# Mutating a minibinder against a Pedobacter HTH cro/C1-type protein

The target was an HTH cro/C1-type domain-containing protein from Pedobacter.

Target sequence: MSRAKNDQNSEHIKQVLKLVGERIRSLREAKGERNYEKFAFKHDLNRTQLWRYENGEDLNFSSLLKVLSALDISLAEFFSEGFDQPTK

Starting minibinder sequence: MSEEIRSKLKWLAEIAGGANEEVIDEVERILAEGGDDVEERLLSISDNYSSPELIMAAAAVVSIRRELRRAS

All structures and changes in binding described here were predicted by computer, and none was measured experimentally.

## 1. Pro52Ser

Pro52, early in the binder's fourth helix, rested against the target's Ile13. Replacing it with serine was predicted to stabilize the complex, and this variant became the incumbent.

Ser52 kept the Ile13 contact. In the binder's first helix, Lys8 gained a salt bridge to target Asp84, while Leu12 and Ile15 met target Asp84 and Val16, respectively. Removing the rigid proline ring may have let the helices settle differently.

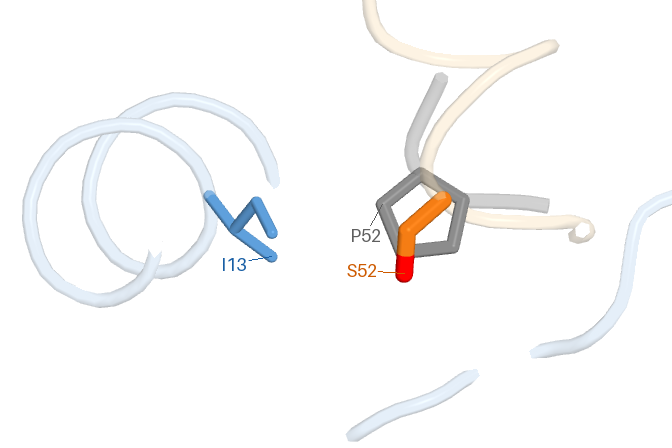
Pro52Ser beside target Ile13, with the old side chain in gray, the new one in orange and target residues in blue. Throughout, dashed lines are the polar contacts of just the one model drawn; some don't hold up in repeat predictions, and the text doesn't count them.

## 2. Ala58Gln

Ala58, further along the fourth helix, packed against target Phe79. The glutamine variant ranked far lower and was dropped.

The prediction gave no reliable binding arrangement, so the new contacts could not be read. A polar amide was probably a poor match for this hydrophobic surface, where it would shed water without finding hydrogen-bond partners.

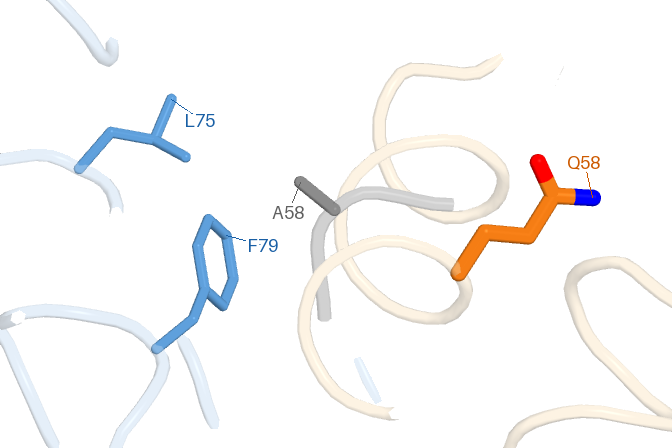
Ala58Gln, overlaid on the incumbent's pose, with target Leu75 and Phe79.

## 3. Gly18Ala and Ser63Gln

Gly18, in the binder's first helix, only grazed target Asn9 and His12. Ser63, in the fourth, hydrogen-bonded to the backbone of target Phe79. Together, the mutations ranked higher, and both passed into the new incumbent.

Ala18 packed against Asn9 and His12. Gln63 kept the Phe79 bond, added one to the backbone of target Ser80, and lay against target Phe83 and Asp84. Elsewhere, the binder's Trp11 and Glu14 gained packing, while Leu12 and Ile15 lost theirs. Alanine's preference for helices and glutamine's longer reach could each have helped, but neither mutation was tested alone.

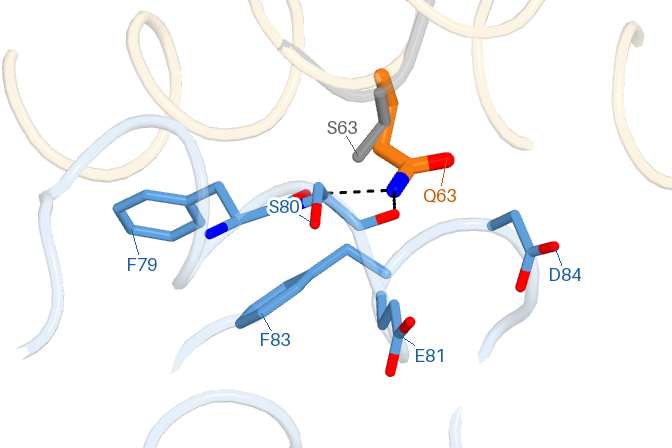
Ser63Gln with target Phe79, Ser80, Glu81, Phe83 and Asp84.

## 4. Leu12Arg

In the incumbent, Leu12 of the first helix had no consistent contact with the target. Arginine here was predicted to destabilize the complex, so leucine stayed.

Arg12 found no lasting partner either, leaving the result unexplained by contacts. One possibility was that leucine supported the binder's own fold.

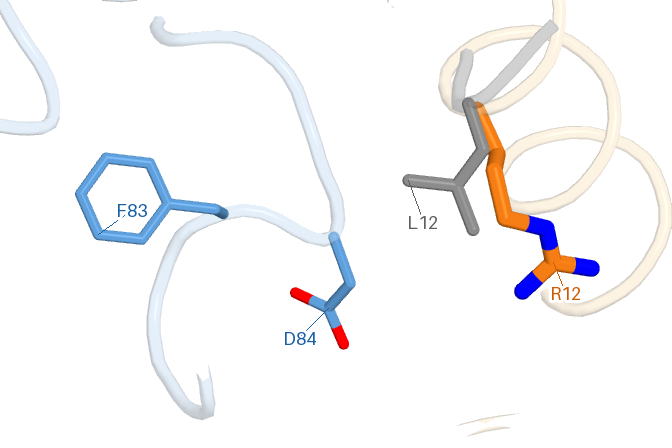
Leu12Arg with target Phe83 and Asp84.

## 5. Lys8Tyr

Lys8, also in the first helix, lay against target Asp84 and formed a salt bridge with it. With tyrosine, the ranking was essentially unchanged, and the incumbent stood.

Tyr8 preserved the packing but could not form the salt bridge. That charge pair therefore seemed dispensable, perhaps because water weakened it or because the ring's packing compensated.

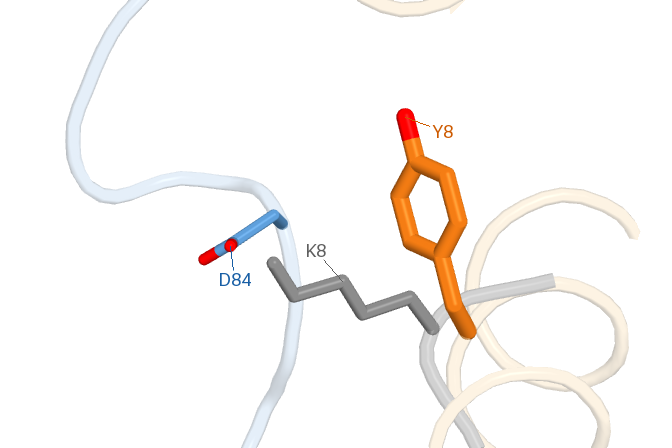
Lys8Tyr next to target Asp84.

## 6. Leu42Asp

From the binder's third helix, Leu42 packed against target Phe61 and Leu75. Aspartate was predicted to destabilize the complex severely and was not kept.

Asp42 made no persistent target contact, and a new contact between the binder's Leu31 and target Ala76 did not make up for it. A short, charged side chain is costly to bury and probably could not replace leucine against these nonpolar residues.

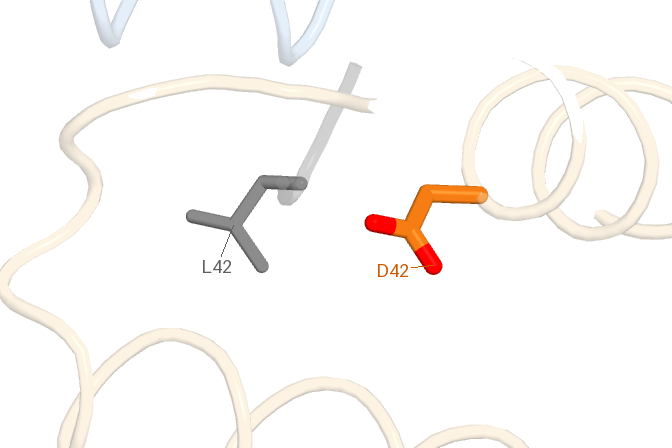
Leu42Asp, with the earlier binder overlaid on the variant's pose and no target residue near enough to draw.

## 7. Ala58Ile

This variant replaced Ala58, the fourth-helix residue against target Phe79, with isoleucine. It ranked about level with the incumbent, which kept its alanine.

Ile58 reached target Phe61 and Leu75 as well as Phe79. The binder's Glu39, Leu43 and Ile55 also gained packing, while Val62 lost touch with target Ala76. There was evidently room for a larger residue, suggesting that glutamine's problem had been polarity more than size. Extra contacts, however, brought no clear predicted gain.

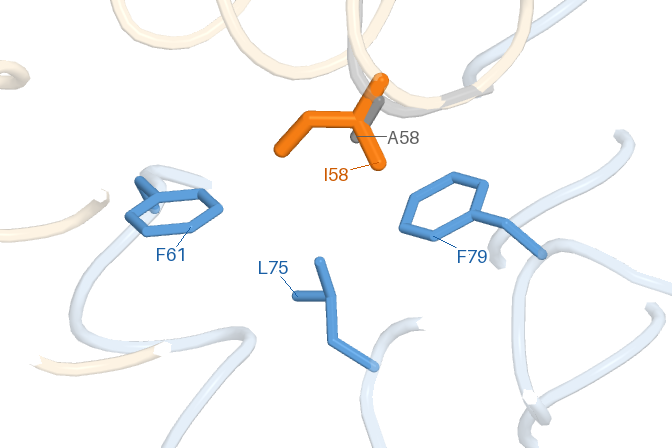
Ala58Ile among target Phe61, Leu75 and Phe79.

## 8. Ile15Tyr and Leu54Phe

Ile15, in the first helix, brushed target Val16 and Phe83, while Leu54, in the fourth, packed against target Phe61. The doubly aromatic variant ranked much lower, and both mutations were discarded.

Tyr15 met target His12, and Phe54 stayed on Phe61, which the binder's Leu43 and Ser46 now also touched. However, the binder's Trp11 lost its packing on target Gln15 and Val16 and its hydrogen bond to the Phe83 backbone. The added bulk may have displaced the first helix, though neither ring could be blamed individually.

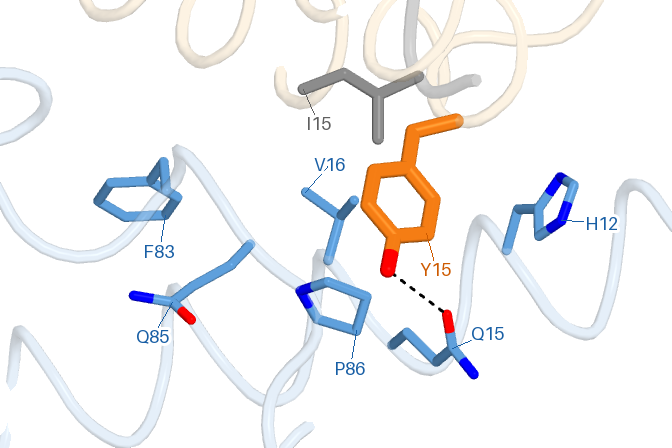
Ile15Tyr with target His12, Gln15, Val16, Phe83, Gln85 and Pro86.

## 9. Glu39Ile

Glu39, in the third helix, lay against target Leu65. A large predicted destabilization followed the change to isoleucine, so glutamate was retained.

The variant could not be placed on the target with confidence. In the starting design, Glu39 had also hydrogen-bonded to the backbone of target Leu75, something an isoleucine side chain cannot do. Losing that option, or branching so close to the helix backbone, might have outweighed the added hydrophobicity.

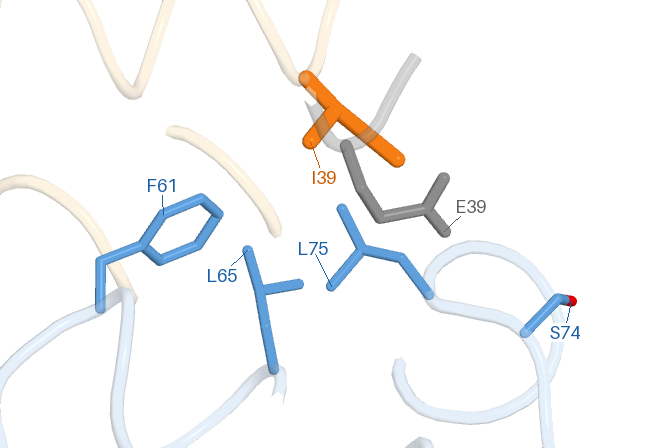
Glu39Ile with target Phe61, Leu65, Ser74 and Leu75.

## 10. Leu54Glu

Here Leu54, the binder residue against target Phe61, was changed on its own to glutamate. The variant fell far below the incumbent in rank and was set aside.

No trustworthy model of the complex emerged. As with Leu42Asp, the likely cost was putting a carboxylate where a nonpolar side chain had covered the Phe61 ring.

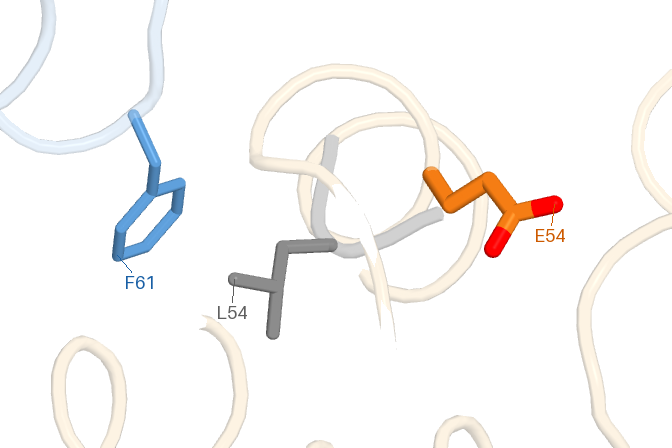
Leu54Glu, superimposed on the incumbent's pose, beside target Phe61.

## 11. Trp11His

Trp11, in the first helix, spread across target Gln15, Val16, Asp84, Gln85 and Pro86 and hydrogen-bonded to the Phe83 backbone. Histidine ranked lower, leaving tryptophan in place.

His11 held no stable contact with the target, and the binder's Glu14 came away from target His12. The smaller, more polar ring probably could not span the gap between the target's helix and its C-terminal loop.

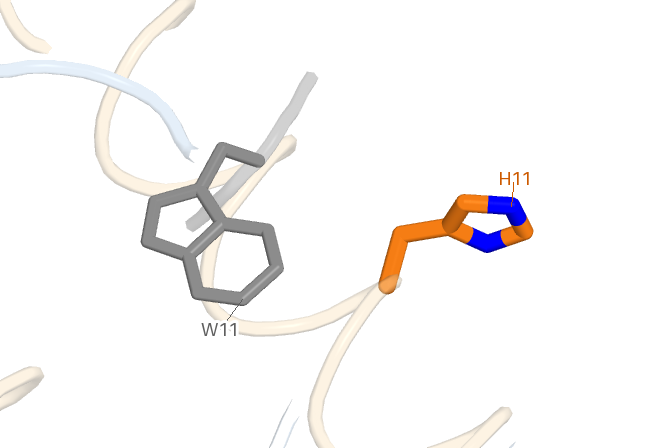
Trp11His, with the earlier binder overlaid on the variant's pose and no target residue within drawing range.

## 12. Met56Leu and Val62Arg

Both positions lay in the fourth helix: Met56 packed against target His12, Ile13 and Val16, and Val62 against target Ala76, Phe79 and Ser80. The pair was predicted to destabilize the complex greatly, and neither was carried forward.

How this variant would sit on the target remained uncertain. A long, charged arginine in valine's compact site was a plausible cause, but branched leucine might also have fitted less well than flexible methionine. The variant could not separate these effects.

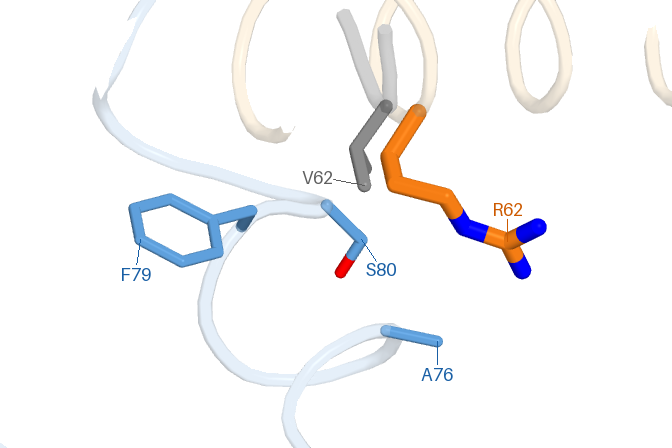
Val62Arg with target Ala76, Phe79 and Ser80.

## 13. Ala59Met

Ala59, in the middle of the fourth helix, touched target Phe79. Methionine was predicted to stabilize the complex substantially, making this variant the incumbent.

Met59 packed against both Phe79 and target Phe83, probably filling hydrophobic space that alanine had left open. The first helix adjusted too. Its Lys8 gained a hydrogen bond to the Phe83 backbone, while Trp11 lost its own bond there and its contact with target Val16. Trp11 instead hydrogen-bonded to target Gln15 and packed against target Leu19, and the binder's Glu14 left target His12.

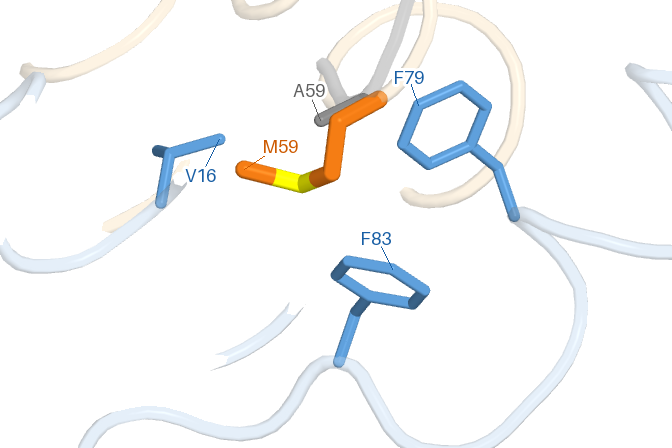
Ala59Met with target Val16, Phe79 and Phe83.

## 14. Leu31Val and Leu42Met

Leu31, in the binder's second helix, made only glancing contact with target Leu75, whereas Leu42 packed against both target Phe61 and Leu75. Changing the two left predicted stability much as it was, and the incumbent remained.

Val31 had no regular target partner, Met42 kept only Phe61, and the binder's Ile55 picked up target Leu17. Compared with the aspartate result, this suggested that position 42 needed a hydrophobic residue more than leucine's exact shape.

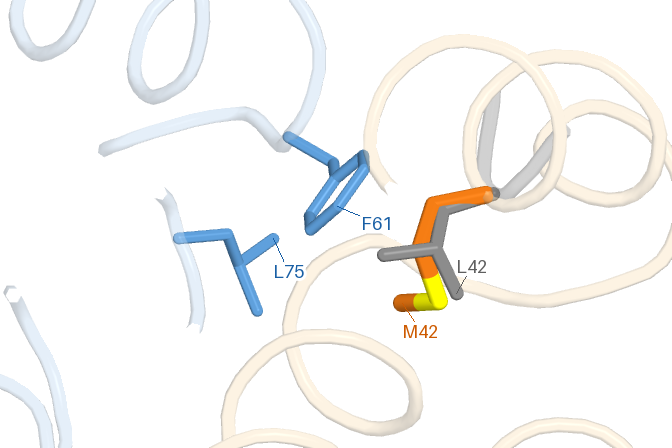
Leu42Met with target Phe61 and Leu75.

## 15. Leu54Ala

This variant shortened Leu54, still against target Phe61, to alanine. It ranked below the incumbent and was not adopted.

Ala54 still touched Phe61, and the binder's Ile55 and Ala58 gained contacts with target Phe61 and Leu75, respectively. However, the binder's Glu39 lost its packing on target Leu65 and Leu75, along with its hydrogen bond to the Leu75 backbone. Leucine's bulk may therefore have helped position the neighboring helix as well as covering the ring.

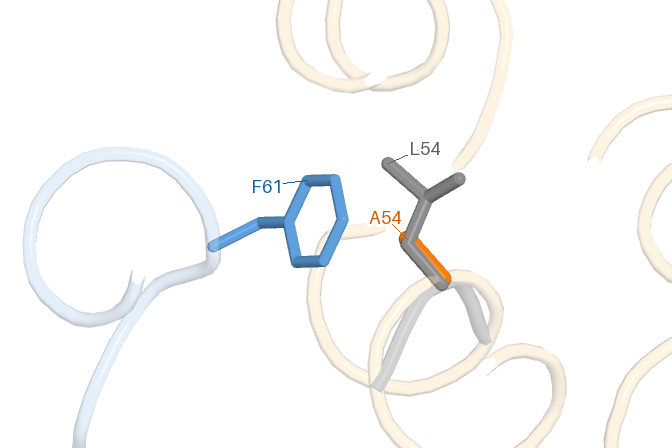
Leu54Ala beside target Phe61.

## 16. Leu43Met

Leu43, in the third helix, lay against target Ser62 and Leu65. Methionine made little difference to the ranking, so leucine was kept.

Met43 preserved both contacts and added target Phe61. Either hydrophobic side chain seemed to cover this surface adequately.

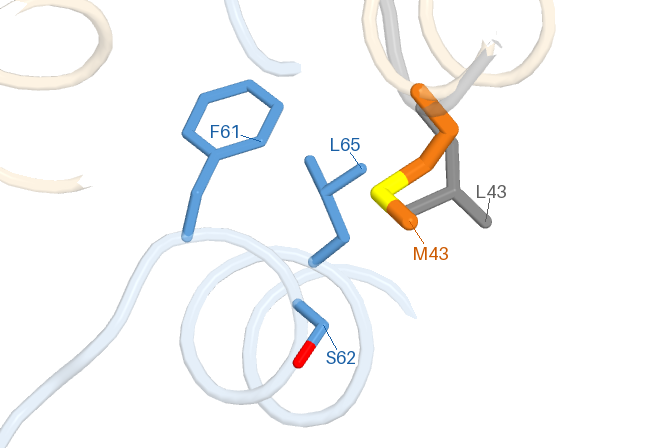
Leu43Met with target Phe61, Ser62 and Leu65.

## What the predictions favored

The best design was variant 13, which carried Gly18Ala, Pro52Ser, Ala59Met and Ser63Gln. It ranked far above the starting design, with a confidently predicted interface.

Final sequence: MSEEIRSKLKWLAEIAGAANEEVIDEVERILAEGGDDVEERLLSISDNYSSSELIMAAMAVVQIRRELRRAS

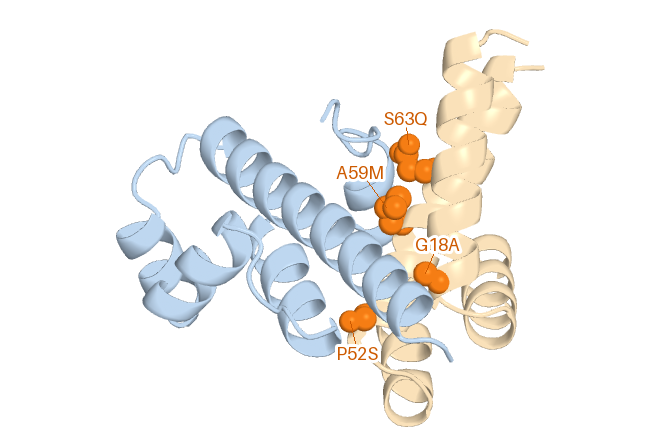
The final complex, with the target in pale blue, the binder in pale orange and side chains that differ from the start as orange spheres.

Above all, the predictions favored nonpolar cover for the target's Phe61, Leu75, Phe79 and Phe83. Methionine at binder position 59, reaching Phe79 and Phe83, gave the largest gain. Position 54 did best with leucine, position 42 accepted leucine or methionine, and position 58 took alanine or isoleucine. Leucine or methionine also served at position 43, against target Ser62 and Leu65.

Around this core, the favored binder had tryptophan at position 11, bridging the target's helix and terminal loop, glutamate at 39, reaching the target's Leu75 backbone, and serine rather than proline at 52. Ala18 and Gln63 were supported only as a pair. Met56 and Val62 were likewise tested only together and were best left alone. Lys8's salt bridge appeared optional.

The predictions argued against acidic residues at binder positions 42 and 54, glutamine at 58, smaller side chains at 11 and 54, isoleucine at 39, arginine at 12, and aromatic rings at 15 and 54 together. Additional contacts alone did not reliably improve predicted binding.